Side-chain changes in an antibody Fv against calmodulin-2

The target is calmodulin-2, a calcium-sensing protein, from commelinid plants: MADQLTDEQIAEFKEAFSLFDKDGDGCITTKELGTVMRSLGQNPTEAELQDMINEVDADGNGTIDFPEFLNLMAKKMKDTDSEEELKEAFRVFDKDQNGFISAAELRHVMTNLGEKLTDEEVDEMIREADVDGDGQINYEEFVKVMMAK

The starting Fv is: VH: DVQLQESGPSLVKPSQTLSLTCSVTGDSISRKSWSWIRKFPGNRLEYMGYVRNNGETSYNPSLKSRISITRDTSKNQYYLDLNSVTTEDTATYYCANKSPFYWGQGTLVTVSA VL: DIVLTQSPATLSVTPGNSVSLSCRASQSYLIILHWYQQKSHESPRLLIKYSDDLDSGIPSRFRGRGRGTRFRLSINSVETEDFGMYFCQQQGINSTTFGGGTKLEIK

Modelled complex:
Amino acid sequence: MADQLTDEQIAEFKEAFSLFDKDGDGCITTKELGTVMRSLGQNPTEAELQDMINEVDADGNGTIDFPEFLNLMAKKMKDTDSEEELKEAFRVFDKDQNGFISAAELRHVMTNLGEKLTDEEVDEMIREADVDGDGQINYEEFVKVMMAK
Amino acid sequence: DVQLQESGPSLVKPSQTLSLTCSVTGDSISRKSWSWIRKFPGNRLEYMGYVRNNGETSYNPSLKSRISITRDTSKNQYYLDLNSVTTEDTATYYCANKSPFYWGQGTLVTVSA
Amino acid sequence: DIVLTQSPATLSVTPGNSVSLSCRASQSYLIILHWYQQKSHESPRLLIKYSDDLDSGIPSRFRGRGRGTRFRLSINSVETEDFGMYFCQQQGINSTTFGGGTKLEIK
């Protein structure tokens, strides 16, 4: 259950949510969602915000209570945490700390992920990621493409 | 200051529909979500369901086949209909916001022959 | 479904003494809990939101705490106006449920 919010995260989210609950009724407006998220150090795109709003209020004129806000944040944090875990795994091999690793190093990491991908799938992904053909792969972009599936 | 006031009959016969009105003042019901809660004899509280600002509803599964929550935004009112009542539905009924942080005064409805 | 078990069912106290009321949840993940007071012939009154935030206008002798499955409401130096029913309530996406209540009465 790697996707659960911690007590510390819930407390932080409560503080931010409460600042925007002007009426004290336990709700914020959907229009305030982006502002609340930015106060928490998040930087959602307009498209991400619209998707979140549509999940809880398709008309965009409603409100979000705290459980709904936590659920939206948990889903976003889950996507970010998975992306960061993959980046950290690749970063171990980035000796120069320049954001690049060799195709061989990328394959090594992908193979160690085990049952998730076949060797053929890994090979295809590496071929697509090595756009310049120089054997150096921007693993942060690779992770983003991989997570977007 | 938002205020909620329940109204409706205090006595309903078994098998009939219990119908209550919540009148809201101090805010527009079209901007927020609103709920019904009841308190049985013996002090057990039950959250019955809510209606969202866009009119969509969510109901307690134990009541889902019998409950309807609707609203009339022009009157700034929302409503509870509970079908096929029995004596087990005797309770004090409250309207409230969705959380429910603020409540109406409550109205006792007795179901008896 | 989240079940909230409140204990004790009845608590007798002499004014001036302190008390602690218990609310236990059937699961530990994402329990968002509030506390209410209900006096005879009144509607419920919010006391504590989000387990430990005192609502506006509530005396500081009320305090909430808890995490996981265990939540407590304490009243320091009970006053005569504090007698009545106390309920905990969890607020969830799929359900909202109340505890069975604790009656606080004069000893």

The site combines acidic loops with a partly hydrophobic helical surface. The heavy variable domain, VH, faces the target's loop around D23, D25 and G26 and its stretch from V56 to E68. The light variable domain, VL, covers target I10, F66, P67 and L70 and meets the positive charge of target K14.

Numbering is sequential along each chain. Binder residues carry the prefix VH or VL, and unprefixed residues belong to the target. Each mutant is compared with the working design, the best one up to that point. None of these binders has been made or assayed, so all structures and binding effects are predictions.

The first mutant combines VH Y102L with VL L30F/Y50I, and predicted binding drops. In CDR-H3, VH Y102 rests against target D25, whereas the smaller leucine finds no lasting partner. In CDR-L1, VL F30 keeps the leucine's contact with I10 but leaves L70 for A2, D3 and L5. In CDR-L2, VL I50 still lies against K14 and F66 and adds a backbone hydrogen bond to K14. Elsewhere, VL Y29 loses its hold on Q4 and L5, and VL Q91 its hydrogen bond to D65. These losses may outweigh the gains, though no single change can be blamed. The starting Fv remains the working design.

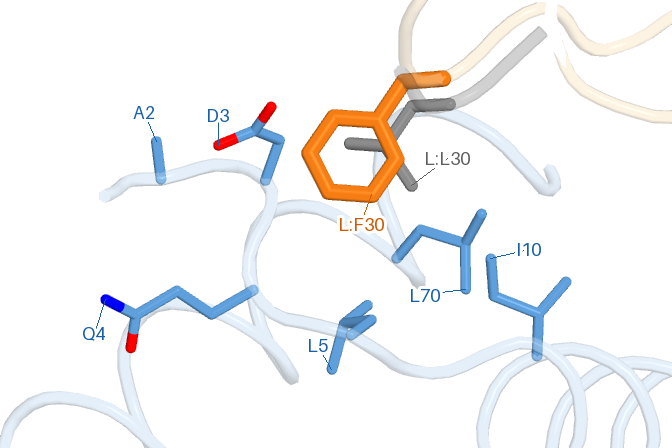
VL L30F is shown with the old side chain in gray, the new one in orange, and target residues including D3, L5, I10 and L70 in blue. Throughout, dashed lines are the polar contacts of just the one model drawn; the discussion ignores those that don't recur across predictions.

VH N97E with VL D52W/G92R is a probable large impairment. Beforehand, VH N97 in CDR-H3 hydrogen-bonds to the backbone of target D25, VL D52 in CDR-L2 forms a salt bridge with K14, and VL G92 in CDR-L3 grazes P67. The mutant cannot be placed reliably on the target, so its contacts are unknown. A carboxylate beside an acidic loop, a lost ion pair and added bulk are all plausible causes. The changes are discarded.

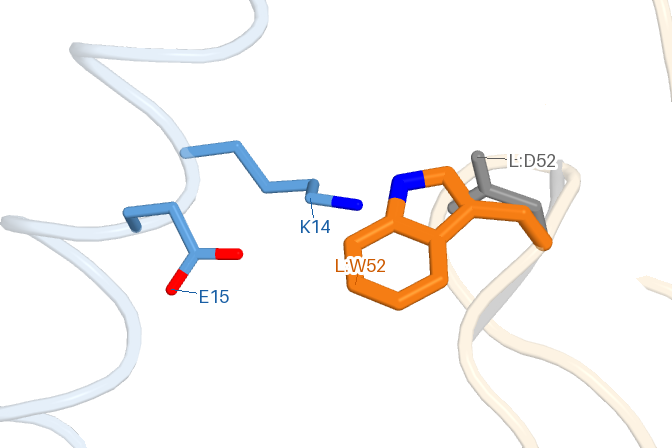
VL D52W is overlaid on the earlier pose beside target K14 and E15.

If VH K98Y is applied, binding is expected to fall sharply. This CDR-H3 lysine forms salt bridges with target D65 and E68, and with tyrosine there no dependable binding mode emerges. A rigid, neutral ring cannot offset those carboxylates, which suggests that the charge helps anchor the Fv. The lysine stays.

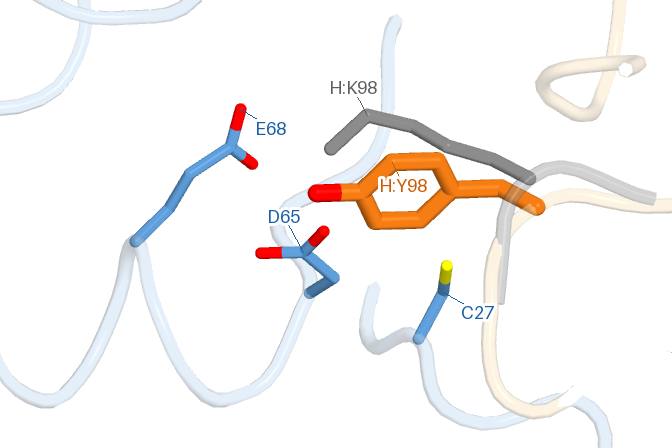
VH K98Y is overlaid on the earlier pose with target C27, D65 and E68.

The complex carrying VH N53L and VL D53Y/Q91V is modelled as less tight than that of the working design. In CDR-H2, VH L53 touches target D57 where the asparagine touched G62. In CDR-L2, VL Y53 lies against K14 and S18 but gives up the salt bridge to K14. In CDR-L3, VL V91 keeps P67 but cannot hydrogen-bond to D65. VH R31 and VL Y50 gain contacts, while the VH K32 salt bridge to D23 and the VH S99 hydrogen bond to D25 disappear. Trading polar partners for packing seems to suit this charged surface poorly, although the changes cannot be judged separately. None is kept.

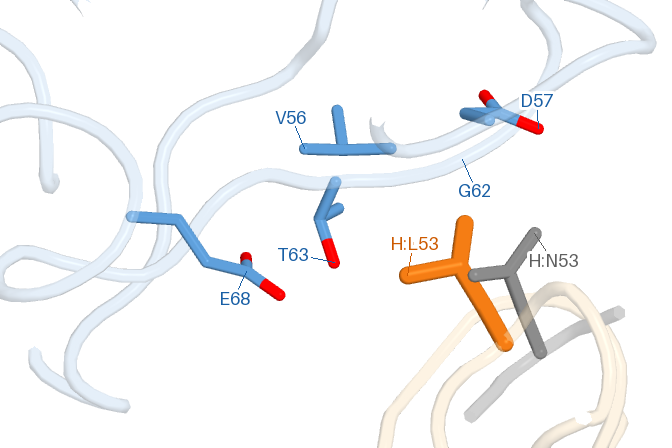
VH N53L appears near target D57, G62 and T63, with the old binder overlaid on the new pose.

With VH N97Y alone, predicted binding drops steeply. The CDR-H3 asparagine hydrogen-bonds to the backbone of target D25, and the tyrosine mutant has no trustworthy placement. Glutamate here was also part of a severely impaired mutant, so the position may need a small, neutral amide that fits close to the loop. The asparagine is retained.

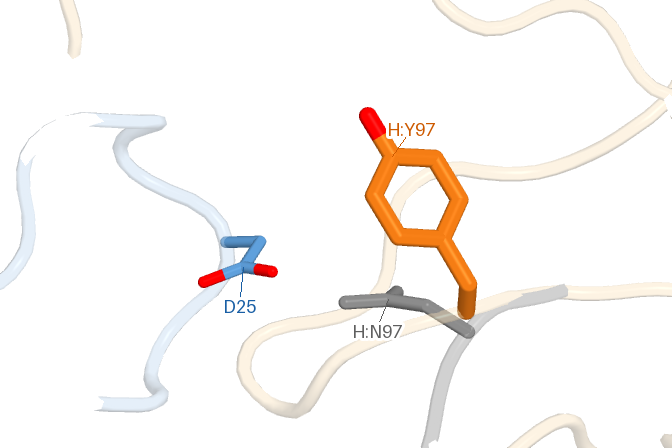
VH N97Y is overlaid on the earlier pose next to target D25.

VL I93L is a probable improvement in the computed binding. Both isomers occupy the same CDR-L3 position against target P67, E68 and N71, so the local contacts do not explain the gain. A salt bridge does appear between framework residue VL R67 and target D7. Moving the side-chain branch away from the backbone may let VL settle a little differently. The change enters the working design.

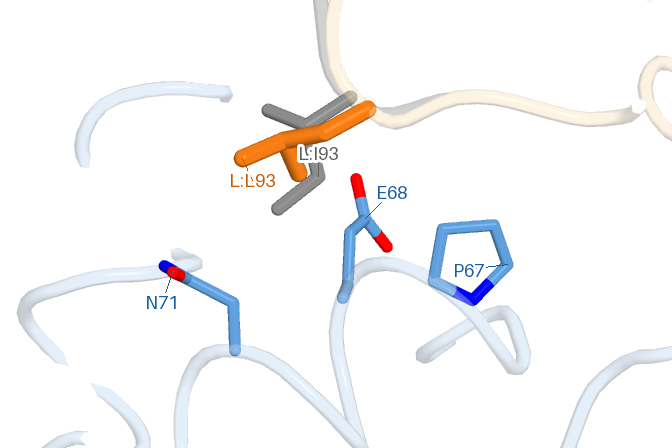
VL I93L is shown with target P67, E68 and N71.

If VH R52F is introduced, binding is predicted to go down greatly. The CDR-H2 arginine pairs with target E68, while the phenylalanine mutant yields no credible complex. As with VH K98Y, an aromatic ring replaces a cation facing E68, and the likely lesson is that this acidic patch needs countercharge. The arginine stays.

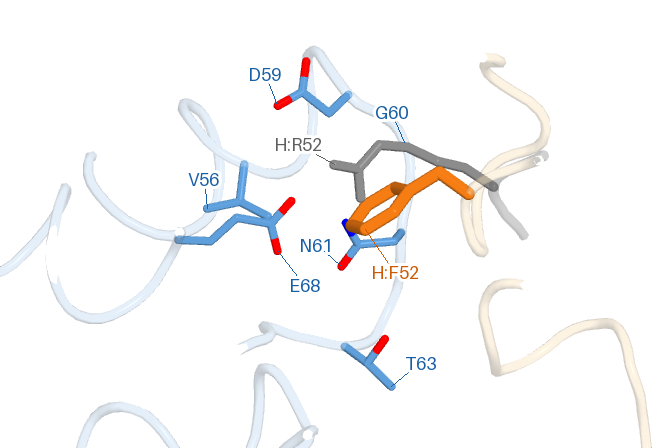
VH R52F is overlaid on the earlier pose near target V56, T63 and E68.

The VL G92Y mutant is expected to bind far less tightly than the working design. The CDR-L3 glycine only brushes target P67, and once it is replaced the position of the Fv becomes uncertain. Together with the earlier mutant containing VL G92R, this suggests either that there is little room or that the loop needs glycine's backbone freedom. Glycine is kept.

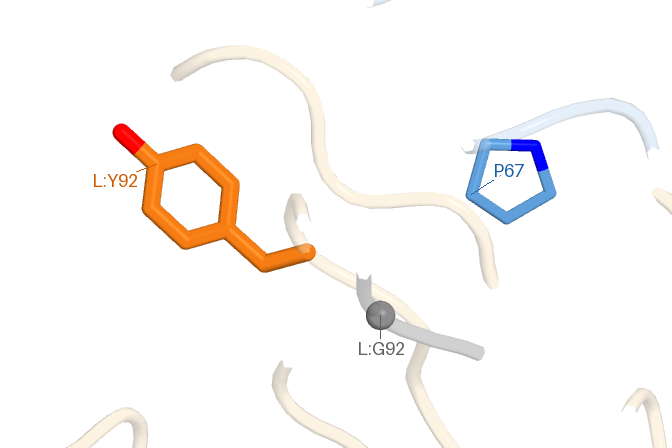
VL G92Y is shown beside target P67.

With VH N53H, modelled binding rises. In the working design this CDR-H2 asparagine only skims target N61 and G62. Histidine sits against D59, N61 and G62 and hydrogen-bonds to D57 and D59. Its ring plausibly supplies both a packing surface and donors for the carboxylates, whereas the leucine tried earlier offers only packing. VH N53H joins VL I93L in the working design.

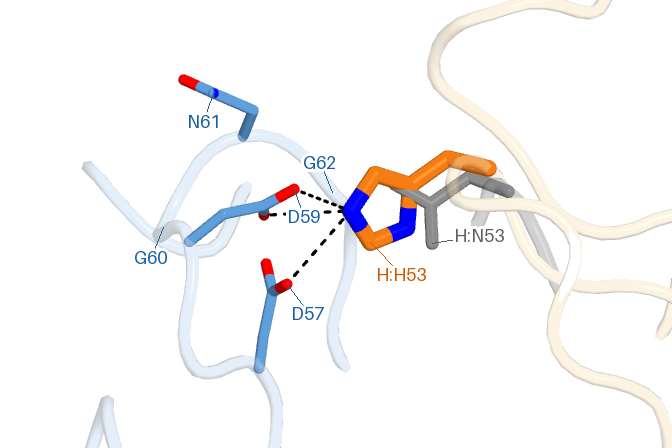
VH N53H is shown with target D57, D59, N61 and G62.

VL N94D is a probable wash for predicted binding. Neither asparagine nor aspartate at this CDR-L3 position makes a persistent contact, so the added charge is presumably too far from the target to matter. The change is not adopted.

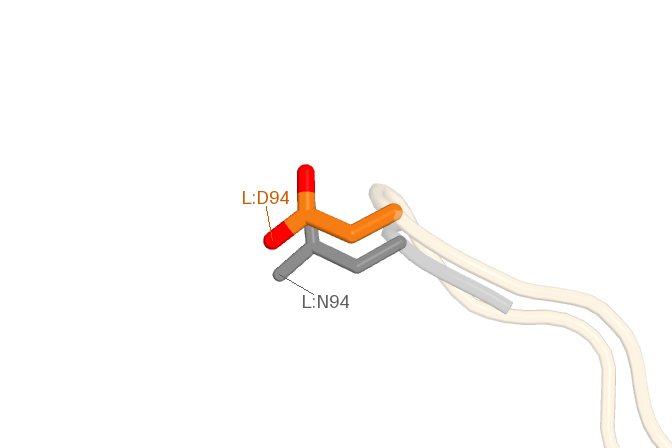
VL N94D is shown with no target residue near enough to draw.

If VL D55N is applied, binding is expected to stay about level. This CDR-L2 position stands clear of the target before and after the change. Removing a negative charge away from the interface apparently offers little, even against an acidic protein. The working design is unchanged.

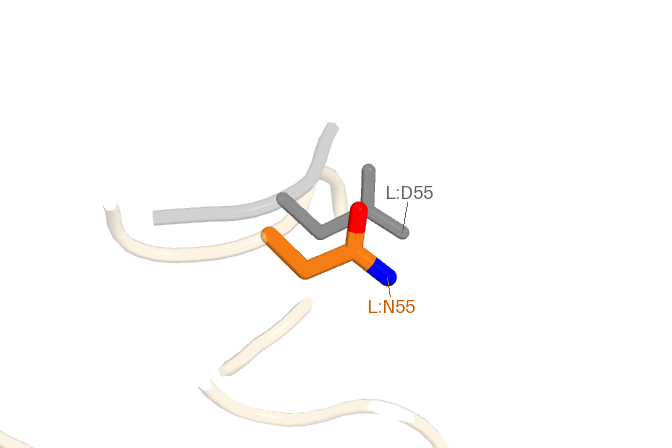
VL D55N appears without any target residue in drawing range.

The VH S99P complex is predicted to be weaker than that of the working design. The CDR-H3 serine hydrogen-bonds to the backbone of target D25. Proline, which has neither a hydroxyl nor a backbone NH, loses that bond and rests on G26. VH D27 also comes close to the like charge of target D25. Both effects may contribute, and the change is dropped.

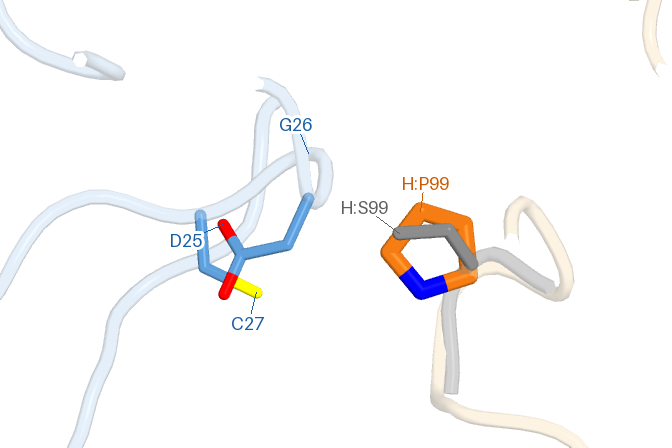
VH S99P is shown with target D25, G26 and C27.

With VH S99T/F101W and VL L30Y, computed binding rises. In CDR-H3, VH T99 preserves the hydrogen bond to the backbone of target D25 and adds packing against G26, the contact that proline gained only at the bond's expense. VH W101 covers D25 and G26 as phenylalanine did and extends to G24. Glycines leave the backbone exposed, which may suit a broad, flat ring. In CDR-L1, VL Y30 keeps the leucine's contacts with I10 and L70, and nearby VL I32 regains a contact with P67 that lapsed with VH N53H. The credit belongs to the group, and all three changes are carried forward.

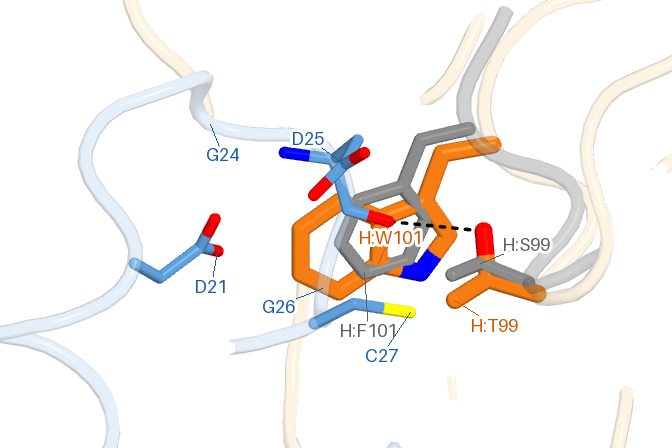
VH S99T/F101W is shown with target D21, G24, D25, G26 and C27.

VL Y50F probably makes no difference to predicted binding. Either ring at this CDR-L2 position lies against target K14 and F66, so the hydroxyl appears dispensable. The working design keeps tyrosine.

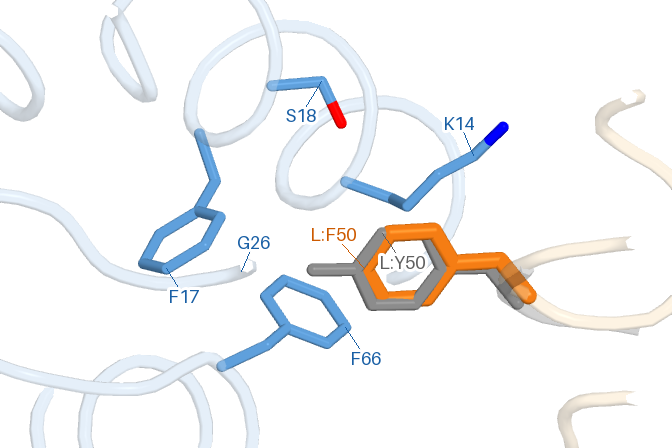
VL Y50F is shown among target K14, F17, S18 and F66.

The best design carries VH N53H/S99T/F101W and VL L30Y/I93L. Its interface is modelled with confidence, and it is predicted to bind far better than the starting Fv.

Its sequence is: VH: DVQLQESGPSLVKPSQTLSLTCSVTGDSISRKSWSWIRKFPGNRLEYMGYVRHNGETSYNPSLKSRISITRDTSKNQYYLDLNSVTTEDTATYYCANKTPWYWGQGTLVTVSA VL: DIVLTQSPATLSVTPGNSVSLSCRASQSYYIILHWYQQKSHESPRLLIKYSDDLDSGIPSRFRGRGRGTRFRLSINSVETEDFGMYFCQQQGLNSTTFGGGTKLEIK

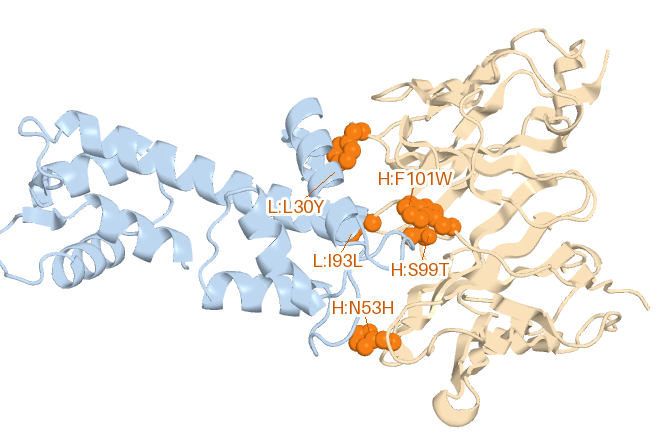
The whole final complex is shown with the target in pale blue, the binder in pale orange, and the side chains that differ from the start as orange spheres.

The predictions favor a binder that meets the acidic loops with cations and hydrogen-bond donors. VH K32 pairs with target D23 and D25, VH K98 with D65 and E68, and VH R52 with E68, while VH H53 offers a polar ring to D57 and D59. Along target G24 to G26, the preferred arrangement has compact hydrogen-bonding residues at VH 97 and VH 99 and aromatic rings at VH 101 and VH 102. On the helices, it has hydrophobic or aromatic side chains at VL 30, VL 32 and VL 50 and leucine at VL 93, with VL D53 and VL Q91 retained as polar partners for K14 and D65.

The predictions argue against replacing the cations at VH 52 or VH 98 with aromatic rings, putting bulky residues at VH 97 or VL 92, and placing proline at VH 99. Changing charge at positions away from the target, such as VL 55 and VL 94, brings no predicted benefit.